# Side-chain replacements in a nanobody against a peptidoglycan-binding protein

The target was a peptidoglycan-binding domain-containing protein from Actinomycetes.

Target sequence: MAVSVAMLGSGLLGVATATPASAATPTCDWVGSYAGAWVPMHRGTSTVNCNMVQGTNSPAVQKLQYSMNLCYGENLSLDGDFGPATKAALIRTQRKAGTPADGQYGPNTRTAMYHQAINGGCTRVP

Starting nanobody, numbered sequentially rather than by an antibody scheme: DVQLVESGGGLVQPGGSLRLSCAASESIGSLYMMAWYRQGPGEQRELVAVILTGGSTYYADSVKGRFTISRDNAKNMVYLLMSNLRPEDTAVYYCNRLDGPPWGQGTQVTVSS

Backbone model:
Amino acid sequence: MAVSVAMLGSGLLGVATATPASAATPTCDWVGSYAGAWVPMHRGTSTVNCNMVQGTNSPAVQKLQYSMNLCYGENLSLDGDFGPATKAALIRTQRKAGTPADGQYGPNTRTAMYHQAINGGCTRVP
Amino acid sequence: DVQLVESGGGLVQPGGSLRLSCAASESIGSLYMMAWYRQGPGEQRELVAVILTGGSTYYADSVKGRFTISRDNAKNMVYLLMSNLRPEDTAVYYCNRLDGPPWGQGTQVTVSS
Repeated sequence: MAVSVAMLGSGLLGVATATPASAATPTCDWVGSYAGAWVPMHRGTSTVNCNMVQGTNSPAVQKLQYSMNLCYGENLSLDGDFGPATKAALIRTQRKAGTPADGQYGPNTRTAMYHQAINGGCTRVP
Repeated sequence: DVQLVESGGGLVQPGGSLRLSCAASESIGSLYMMAWYRQGPGEQRELVAVILTGGSTYYADSVKGRFTISRDNAKNMVYLLMSNLRPEDTAVYYCNRLDGPPWGQGTQVTVSS
């Protein structure tokens, strides 16, 4: 299924306006409220369609760590540093969430896993 | 359990400055990230500034260059220095460790001519 997010002026239900969707998915480096949860996002565009991989350090990584601790019983340091322990925890999280367990956070993992709900607890987001 | 208490808010004219303080009930040490969030009238709470355990700072684009987060681990304090304030900065400001609830009462900042 092609993920052409409708960008400006032409909405598909549940799909944002099409932007240059062929561009590389940006790095998640921020955190925002999205569909009732605190979710990693790309600061410059405020998109939740972003990636994190081992070797990154940011508030977005810290939020991923916290969500895995809270929602999946992990015990990560909340240091915002995507190291080997964070990758291993993400792989376990991905298996539990039923998405490919490659140890990389991206849009497929976002929609599959639970995130910290803004009002407490855990919830999934689109 | 660490309790965080926000203070330093007030009414200020556009272009003004305020310094918010966040007092922790116990040592926050260098192991915790600390952050400021804000919630404007009828809005969702949003992340404004972060200071990581290593001292690196990050800001929302809307406040970058105007706000400065800092911490004093010896005093268990986190600060947000806000300069060149705008009406859209009007909000209740909250200090937190990026782990969500419980939230403190926050401190109200109102930027109004």

Every structure and effect described here was computed, and none was measured.

## Mutant 1

The binder received threonine in place of Tyr58, phenylalanine in place of Tyr59 and tyrosine in place of Leu98. In CDR2, Tyr58 had rested on target Pro59, and Tyr59's backbone had hydrogen-bonded to target Arg43. In CDR3, Leu98 had packed against target Gln62 and bonded through its backbone to Lys63. The mutant scored far below the starting design, which remained the incumbent. No reliable binding geometry emerged, and no single replacement could be blamed.

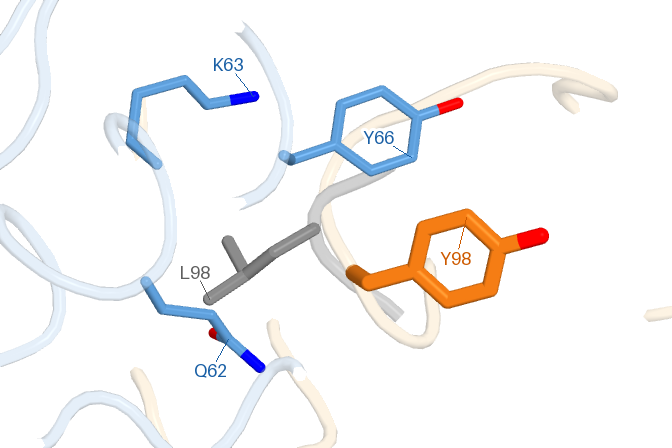
Tyrosine in place of Leu98 near target Gln62, Lys63 and Tyr66, with the old side chain gray, the new one orange and target residues blue. In every panel, a dashed line is a polar contact in that particular model; only those that persist from model to model count as bonds in the text.

## Mutant 2

Valine went in place of CDR3's Asp99, which had packed against target Tyr66 and made backbone hydrogen bonds to Tyr66 and Gln116. Predicted affinity was essentially unchanged, and the incumbent stayed. Valine kept the Tyr66 packing and Gln116 bond, although the Tyr66 bond disappeared and binder Leu47 left target Val31. The negative charge seemed dispensable.

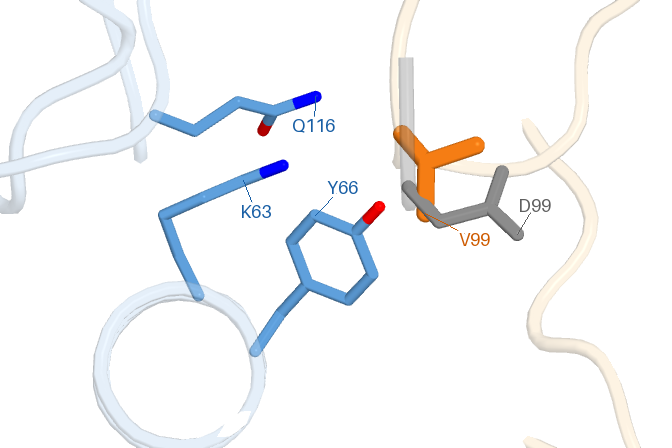
Valine in place of Asp99, with target Lys63, Tyr66 and Gln116.

## Mutant 3

Serine was tried in place of the same Asp99, beside target Tyr66 and Gln116. The predicted effect was neutral, so aspartate remained. Serine made the same contacts as valine, suggesting that this position worked largely through its backbone, which polar and nonpolar residues alike can supply.

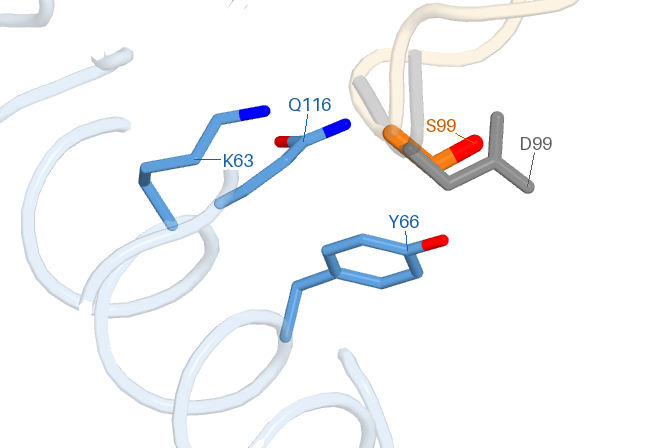
Serine in place of Asp99, with target Lys63, Tyr66 and Gln116.

## Mutant 4

This mutant had glycine in place of Val50, phenylalanine in place of Tyr58 and valine in place of Leu98. The first two positions had touched target Pro59, and the third Gln62 and Lys63. Predicted affinity decreased sharply, and the complex could not be modelled with confidence. All three replacements removed atoms, perhaps leaving too little surface against the target's helix.

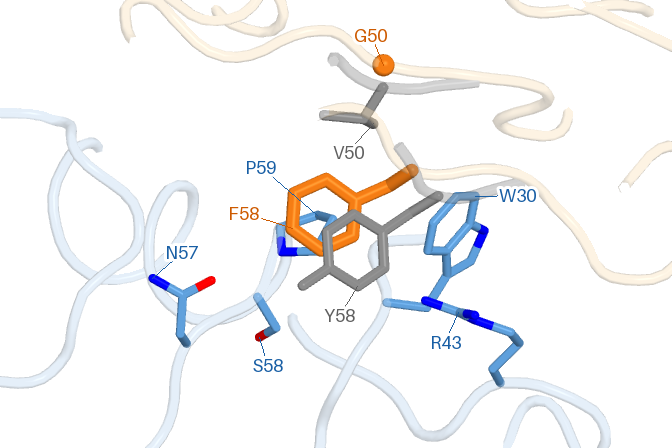
Phenylalanine in place of Tyr58 and glycine in place of Val50, with target Trp30, Arg43 and Pro59.

## Mutant 5

Glutamate stood in place of Tyr58, which had leaned on target Pro59. It scored level with the incumbent and was not kept. Glutamate packed against target Trp30 and Arg43 and formed a salt bridge with the arginine, gains that may only have offset losing Pro59.

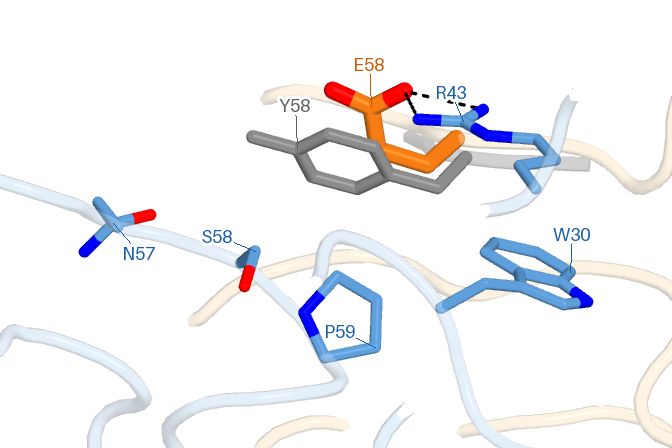
Glutamate in place of Tyr58, with target Trp30, Arg43 and Pro59.

## Mutant 6

The replacements were valine in place of Leu52 (CDR2), proline in place of Tyr59 and asparagine in place of Gly100 (CDR3). Leu52 had grazed target Asn57, Gly100 had grazed Gln116, and Tyr59 had bonded to Arg43. The predicted effect was negative, with no trustworthy placement of the binder. Proline lacks a backbone amide hydrogen and restricts the chain, which might have disturbed the Arg43 bond.

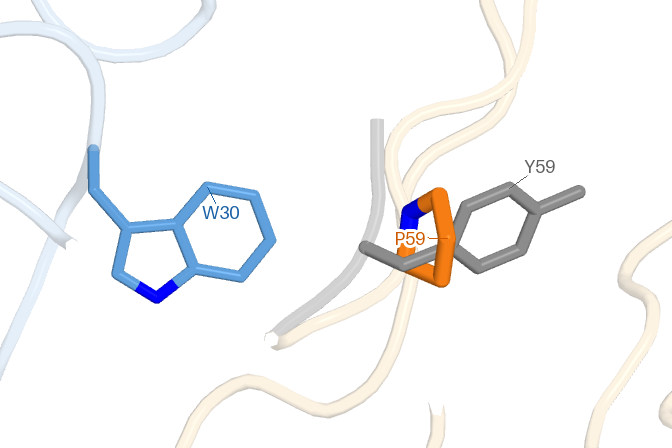
Proline in place of binder Tyr59, with target Trp30.

## Mutant 7

CDR3 took lysine in place of Arg97, lysine in place of Asp99 and serine in place of Gly100. Arg97 and Gly100 had only brushed target Gln62 and Gln116, respectively, while Asp99 had engaged Tyr66 and Gln116. The mutant scored far below the incumbent, and its position on the target was uncertain. A positive charge near target Lys63 was one possible cause.

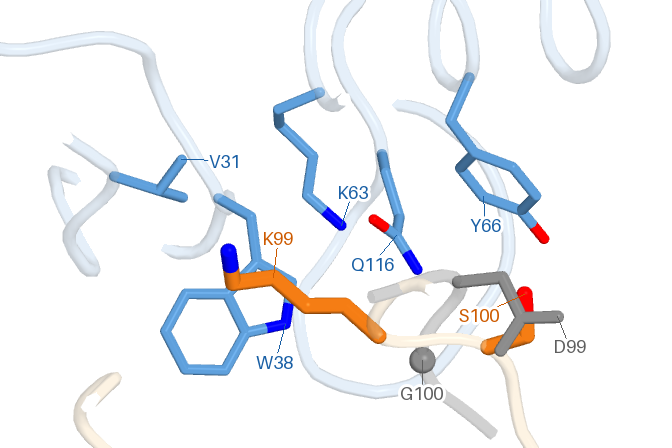
Lysine in place of Asp99 and serine in place of Gly100, laid onto the earlier pose near target Lys63, Tyr66 and Gln116.

## Mutant 8

Proline was put in place of Tyr58, the ring lying on target Pro59. Predicted affinity increased greatly, and this mutant became the incumbent. Binder Pro58 touched both Trp30 and Pro59 of the target, and binder Leu52 also settled against Pro59. A compact, rigid, nonpolar ring probably suited the space between those two target rings and let CDR2 sit closer.

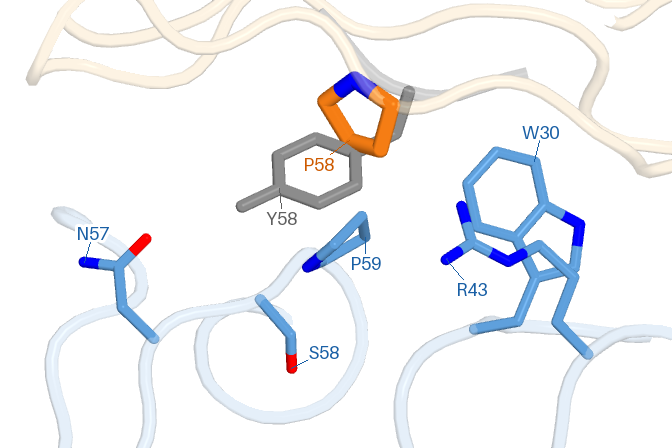
Proline in place of Tyr58, with target Trp30, Arg43 and Pro59.

## Mutant 9

Tyrosine went in place of Leu52, which now packed against target Ser58 and Pro59. The predicted effect was strongly negative. Tyrosine retained only the Pro59 contact, and its bulk may have hindered the close approach of CDR2.

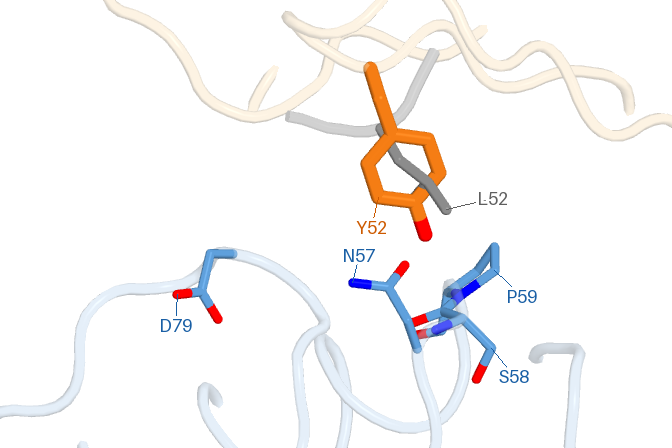
Tyrosine in place of Leu52, with target Asn57, Ser58, Pro59 and Asp79.

## Mutant 10

Alanine in place of Tyr32 and leucine in place of Met33, both in CDR1, accompanied alanine in place of Pro58. Tyr32 had skimmed target Leu78, Met33 had packed against Gln62, Asp79 and Gly80, and Pro58 against Trp30 and Pro59. This combination scored below the incumbent. Ala32 made no lasting contact, Leu33 kept only Gln62, and Ala58 merely grazed target Trp30 and Arg43. The shorter side chains probably left the interface underfilled.

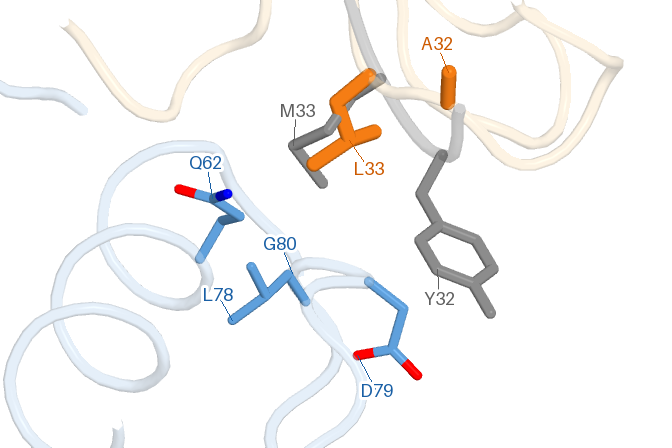
Leucine in place of Met33 and alanine in place of Tyr32, with target Gln62, Leu78, Asp79 and Gly80.

## Mutant 11

The mutant carried isoleucine in place of Val50, a CDR2 residue touching target Trp30 and Pro59. Predicted affinity decreased steeply. Isoleucine kept Pro59 but lost Trp30, suggesting a space too snug for even one more carbon.

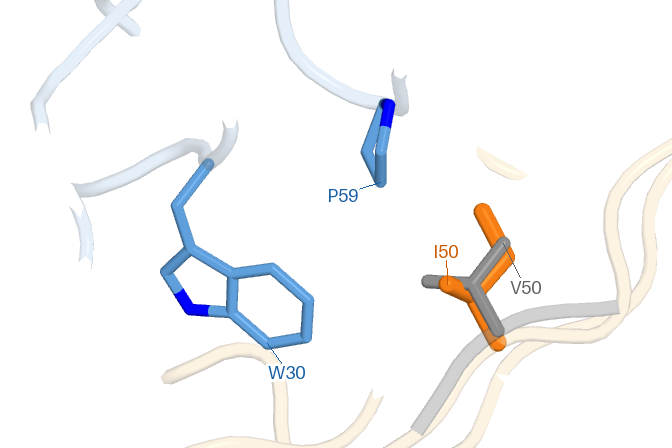
Isoleucine in place of Val50, with target Trp30 and Pro59.

## Mutant 12

Here the binder had methionine in place of Tyr59, tyrosine in place of Asp99 and proline in place of Gly100. Tyr59 had bonded to target Arg43, Asp99 had engaged Tyr66 and Gln116, and Gly100 had brushed Gln116. Together they had a negative predicted effect. Tyr99 packed against target Tyr66 and Leu78, and Pro100 took over the backbone bond to Gln116. Met59 only skimmed Trp30 and Arg43, so the lost Arg43 bond may have outweighed the added packing.

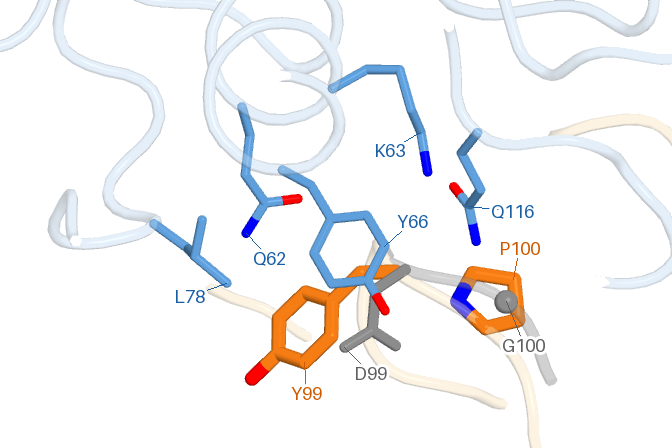
Tyrosine in place of Asp99 and proline in place of Gly100, with target Tyr66, Leu78 and Gln116.

## Mutant 13

Tryptophan was tested in place of Pro58, which sat against target Trp30 and Pro59. It scored far below the incumbent and yielded no dependable complex. The large indole was probably unable to reproduce proline's close fit.

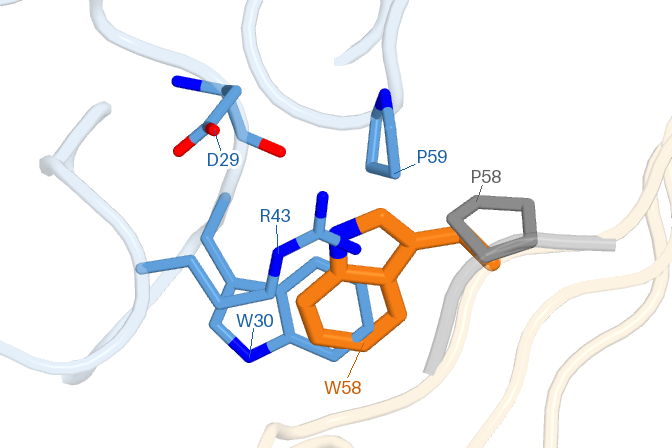
Tryptophan in place of Pro58, laid onto the earlier pose near target Trp30, Arg43 and Pro59.

## Mutant 14

Valine in place of Leu52 and valine in place of Pro58 joined tyrosine in place of Leu98. Leu52 had touched target Ser58 and Pro59, Pro58 had touched Trp30 and Pro59, and Leu98 had met Gln62 and Lys63. A large decrease in predicted affinity followed. The binder's placement was too uncertain for contacts to explain it.

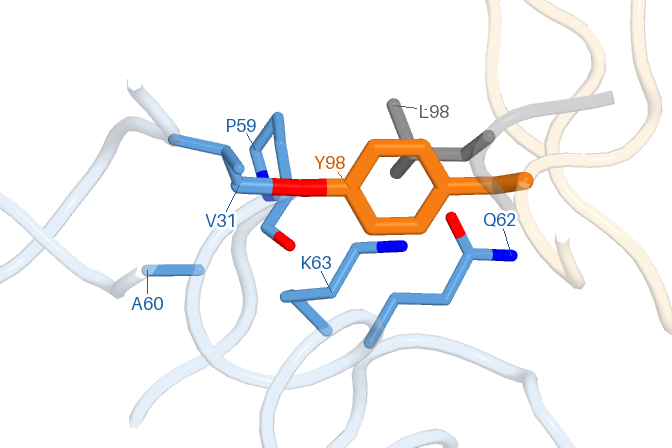
Tyrosine in place of Leu98, with target Pro59, Gln62 and Lys63.

## Mutant 15

Valine alone went in place of Pro58, between target Trp30 and Pro59. The predicted effect was negative. Valine packed against Trp30 and Arg43 instead, and binder Met33 gained target Pro59 while Leu52 lost it. Since valine is similar in size, proline's ring shape or rigidity apparently mattered too.

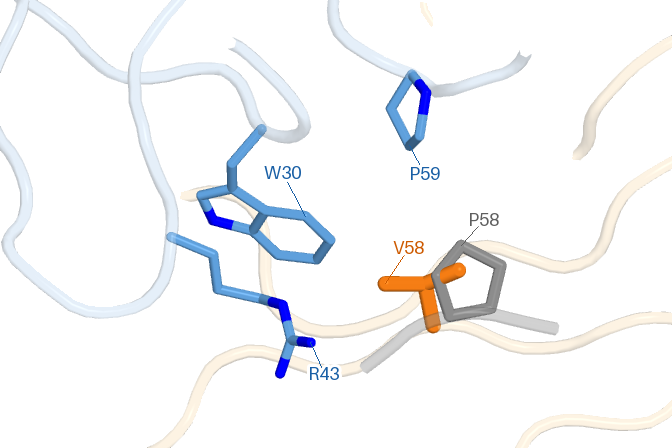
Valine in place of Pro58, with target Trp30, Arg43 and Pro59.

## Mutant 16

The binder took phenylalanine in place of Leu52, arginine in place of Thr53 (CDR2) and tyrosine in place of Leu98. Leu52 had lain against target Ser58 and Pro59, Thr53 had grazed Asp79, and Leu98 had met Gln62 and Lys63. The mutant scored below the incumbent.

Phe52 added target Asp79 and Gly80, Tyr98 traded Gln62 for Tyr66 and Leu78 while keeping its Lys63 bond, and binder Tyr32 hydrogen-bonded to Ser77. However, Arg53 found no stable partner and binder Val50 lost target Trp30. The larger rings may have gained their contacts by shifting the binder off that tryptophan.

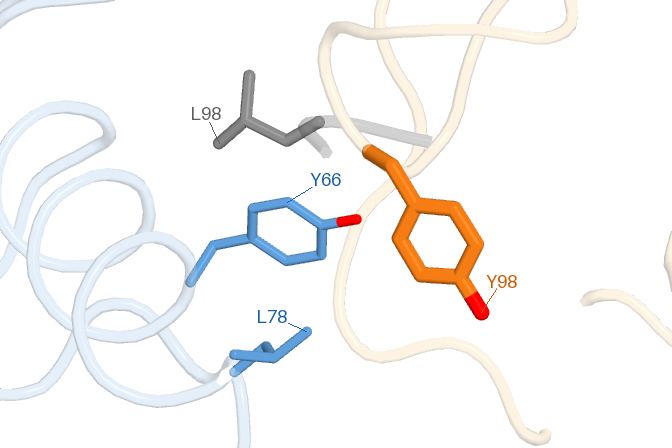
Tyrosine in place of Leu98 near target Tyr66 and Leu78, with the old binder laid onto the new pose.

## Mutant 17

CDR2 received serine in place of Leu52, serine in place of Thr53 and arginine in place of Gly54. Leu52 had packed against target Ser58 and Pro59, Thr53 had brushed Asp79, and Gly54 had lacked a consistent partner. Predicted affinity increased, and all three replacements entered the incumbent. Neither serine held a contact, but Arg54 formed a salt bridge with target Asp81, and binder Met33 gained Pro59. Pairing with the acidic loop plausibly helped, though arginine was not tested alone.

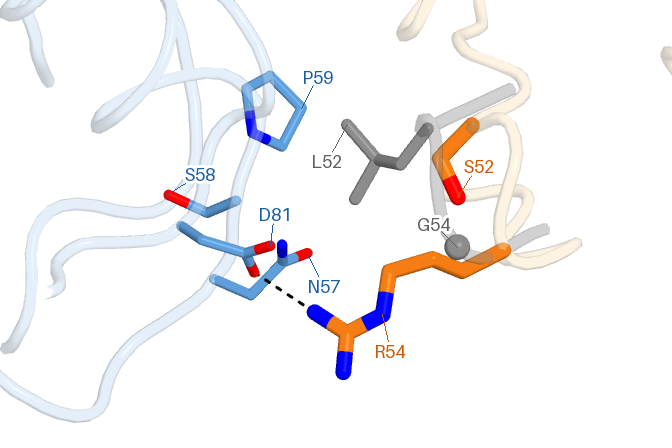
Serine in place of Leu52 and arginine in place of Gly54, with target Asn57, Ser58, Pro59 and Asp81.

## Mutant 18

This mutant combined leucine in place of Pro58, arginine in place of Leu98 and valine in place of Gly100. Pro58 had packed against target Trp30 and Pro59, Leu98 had bonded to Lys63, and Gly100 had skimmed Gln116. The predicted effect was severely negative, with no convincing binding arrangement. Losing proline and bringing a positive charge near Lys63 could both have contributed.

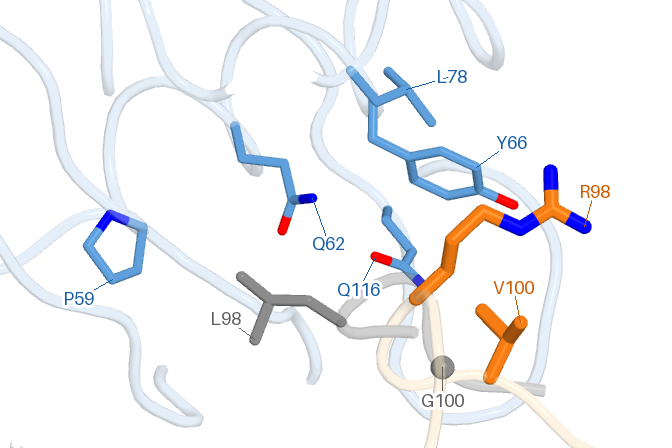
Arginine in place of Leu98 and valine in place of Gly100, with target Gln62, Tyr66 and Gln116.

## Mutant 19

The replacements were lysine in place of Tyr32, threonine in place of Tyr59 and glutamate in place of Asp99. Tyr32 had by now packed along target Ser77, Leu78 and Asp79, Tyr59 had bonded to Arg43, and Asp99 had engaged Tyr66 and Gln116. The mutant scored above the incumbent and succeeded it.

Lys32 packed against target Asp79, Thr59 preserved the Arg43 bond, and Glu99 added Leu78 to aspartate's contacts. Binder Met33 gained Asp79, Leu47 made a backbone bond to Trp30, and Ser53 bonded to Asn57, while Met33 and Pro58 both left target Pro59. Lysine's charge and glutamate's reach may have suited this acidic loop and its leucine, but their contributions were not separated.

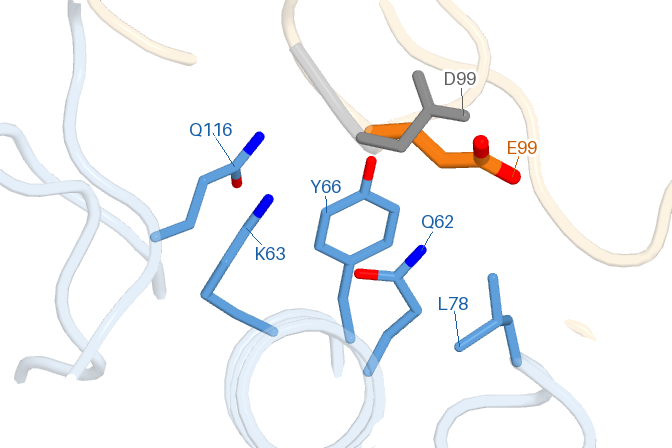
Glutamate in place of Asp99, with target Tyr66, Leu78 and Gln116.

## The resulting design

Mutant 19 was the best overall, carrying Lys32, Ser52, Ser53, Arg54, Pro58, Thr59 and Glu99. It scored far above the start, with a confidently predicted interface.

Final sequence: DVQLVESGGGLVQPGGSLRLSCAASESIGSLKMMAWYRQGPGEQRELVAVISSRGSTPTADSVKGRFTISRDNAKNMVYLLMSNLRPEDTAVYYCNRLEGPPWGQGTQVTVSS

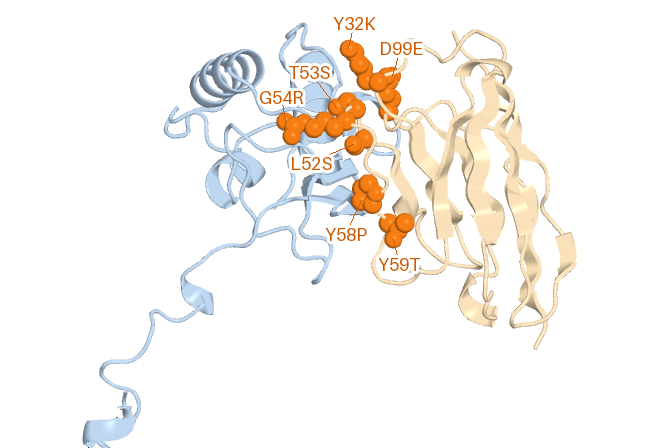
The final complex, with the target pale blue, the binder pale orange and side chains that differ from the start as orange spheres.

## What the target wants from a binder

The predictions favored compact nonpolar side chains around target Trp30 and Pro59, especially binder Val50 and Pro58, the only replacement that helped by itself. Framework Leu47 and Ala60 also covered Trp30, while framework Tyr37 met target Trp38 and Asp61 formed a salt bridge with Arg43.

Near target Asp79 and Asp81, the favored combinations placed basic residues at binder positions 32 and 54 and serines at 52 and 53. Binder Met33 and Leu98 packed against target Gln62, and every mutant that changed either scored lower, though always alongside other replacements. Positions 59 and 99 accepted several side chains in designs that kept their backbone bonds to target Arg43 and Gln116.

The predictions argued against extra bulk at binder positions 50 and 52, against giving up Pro58 and, more tentatively, against positive charge at 98 or 99 near target Lys63.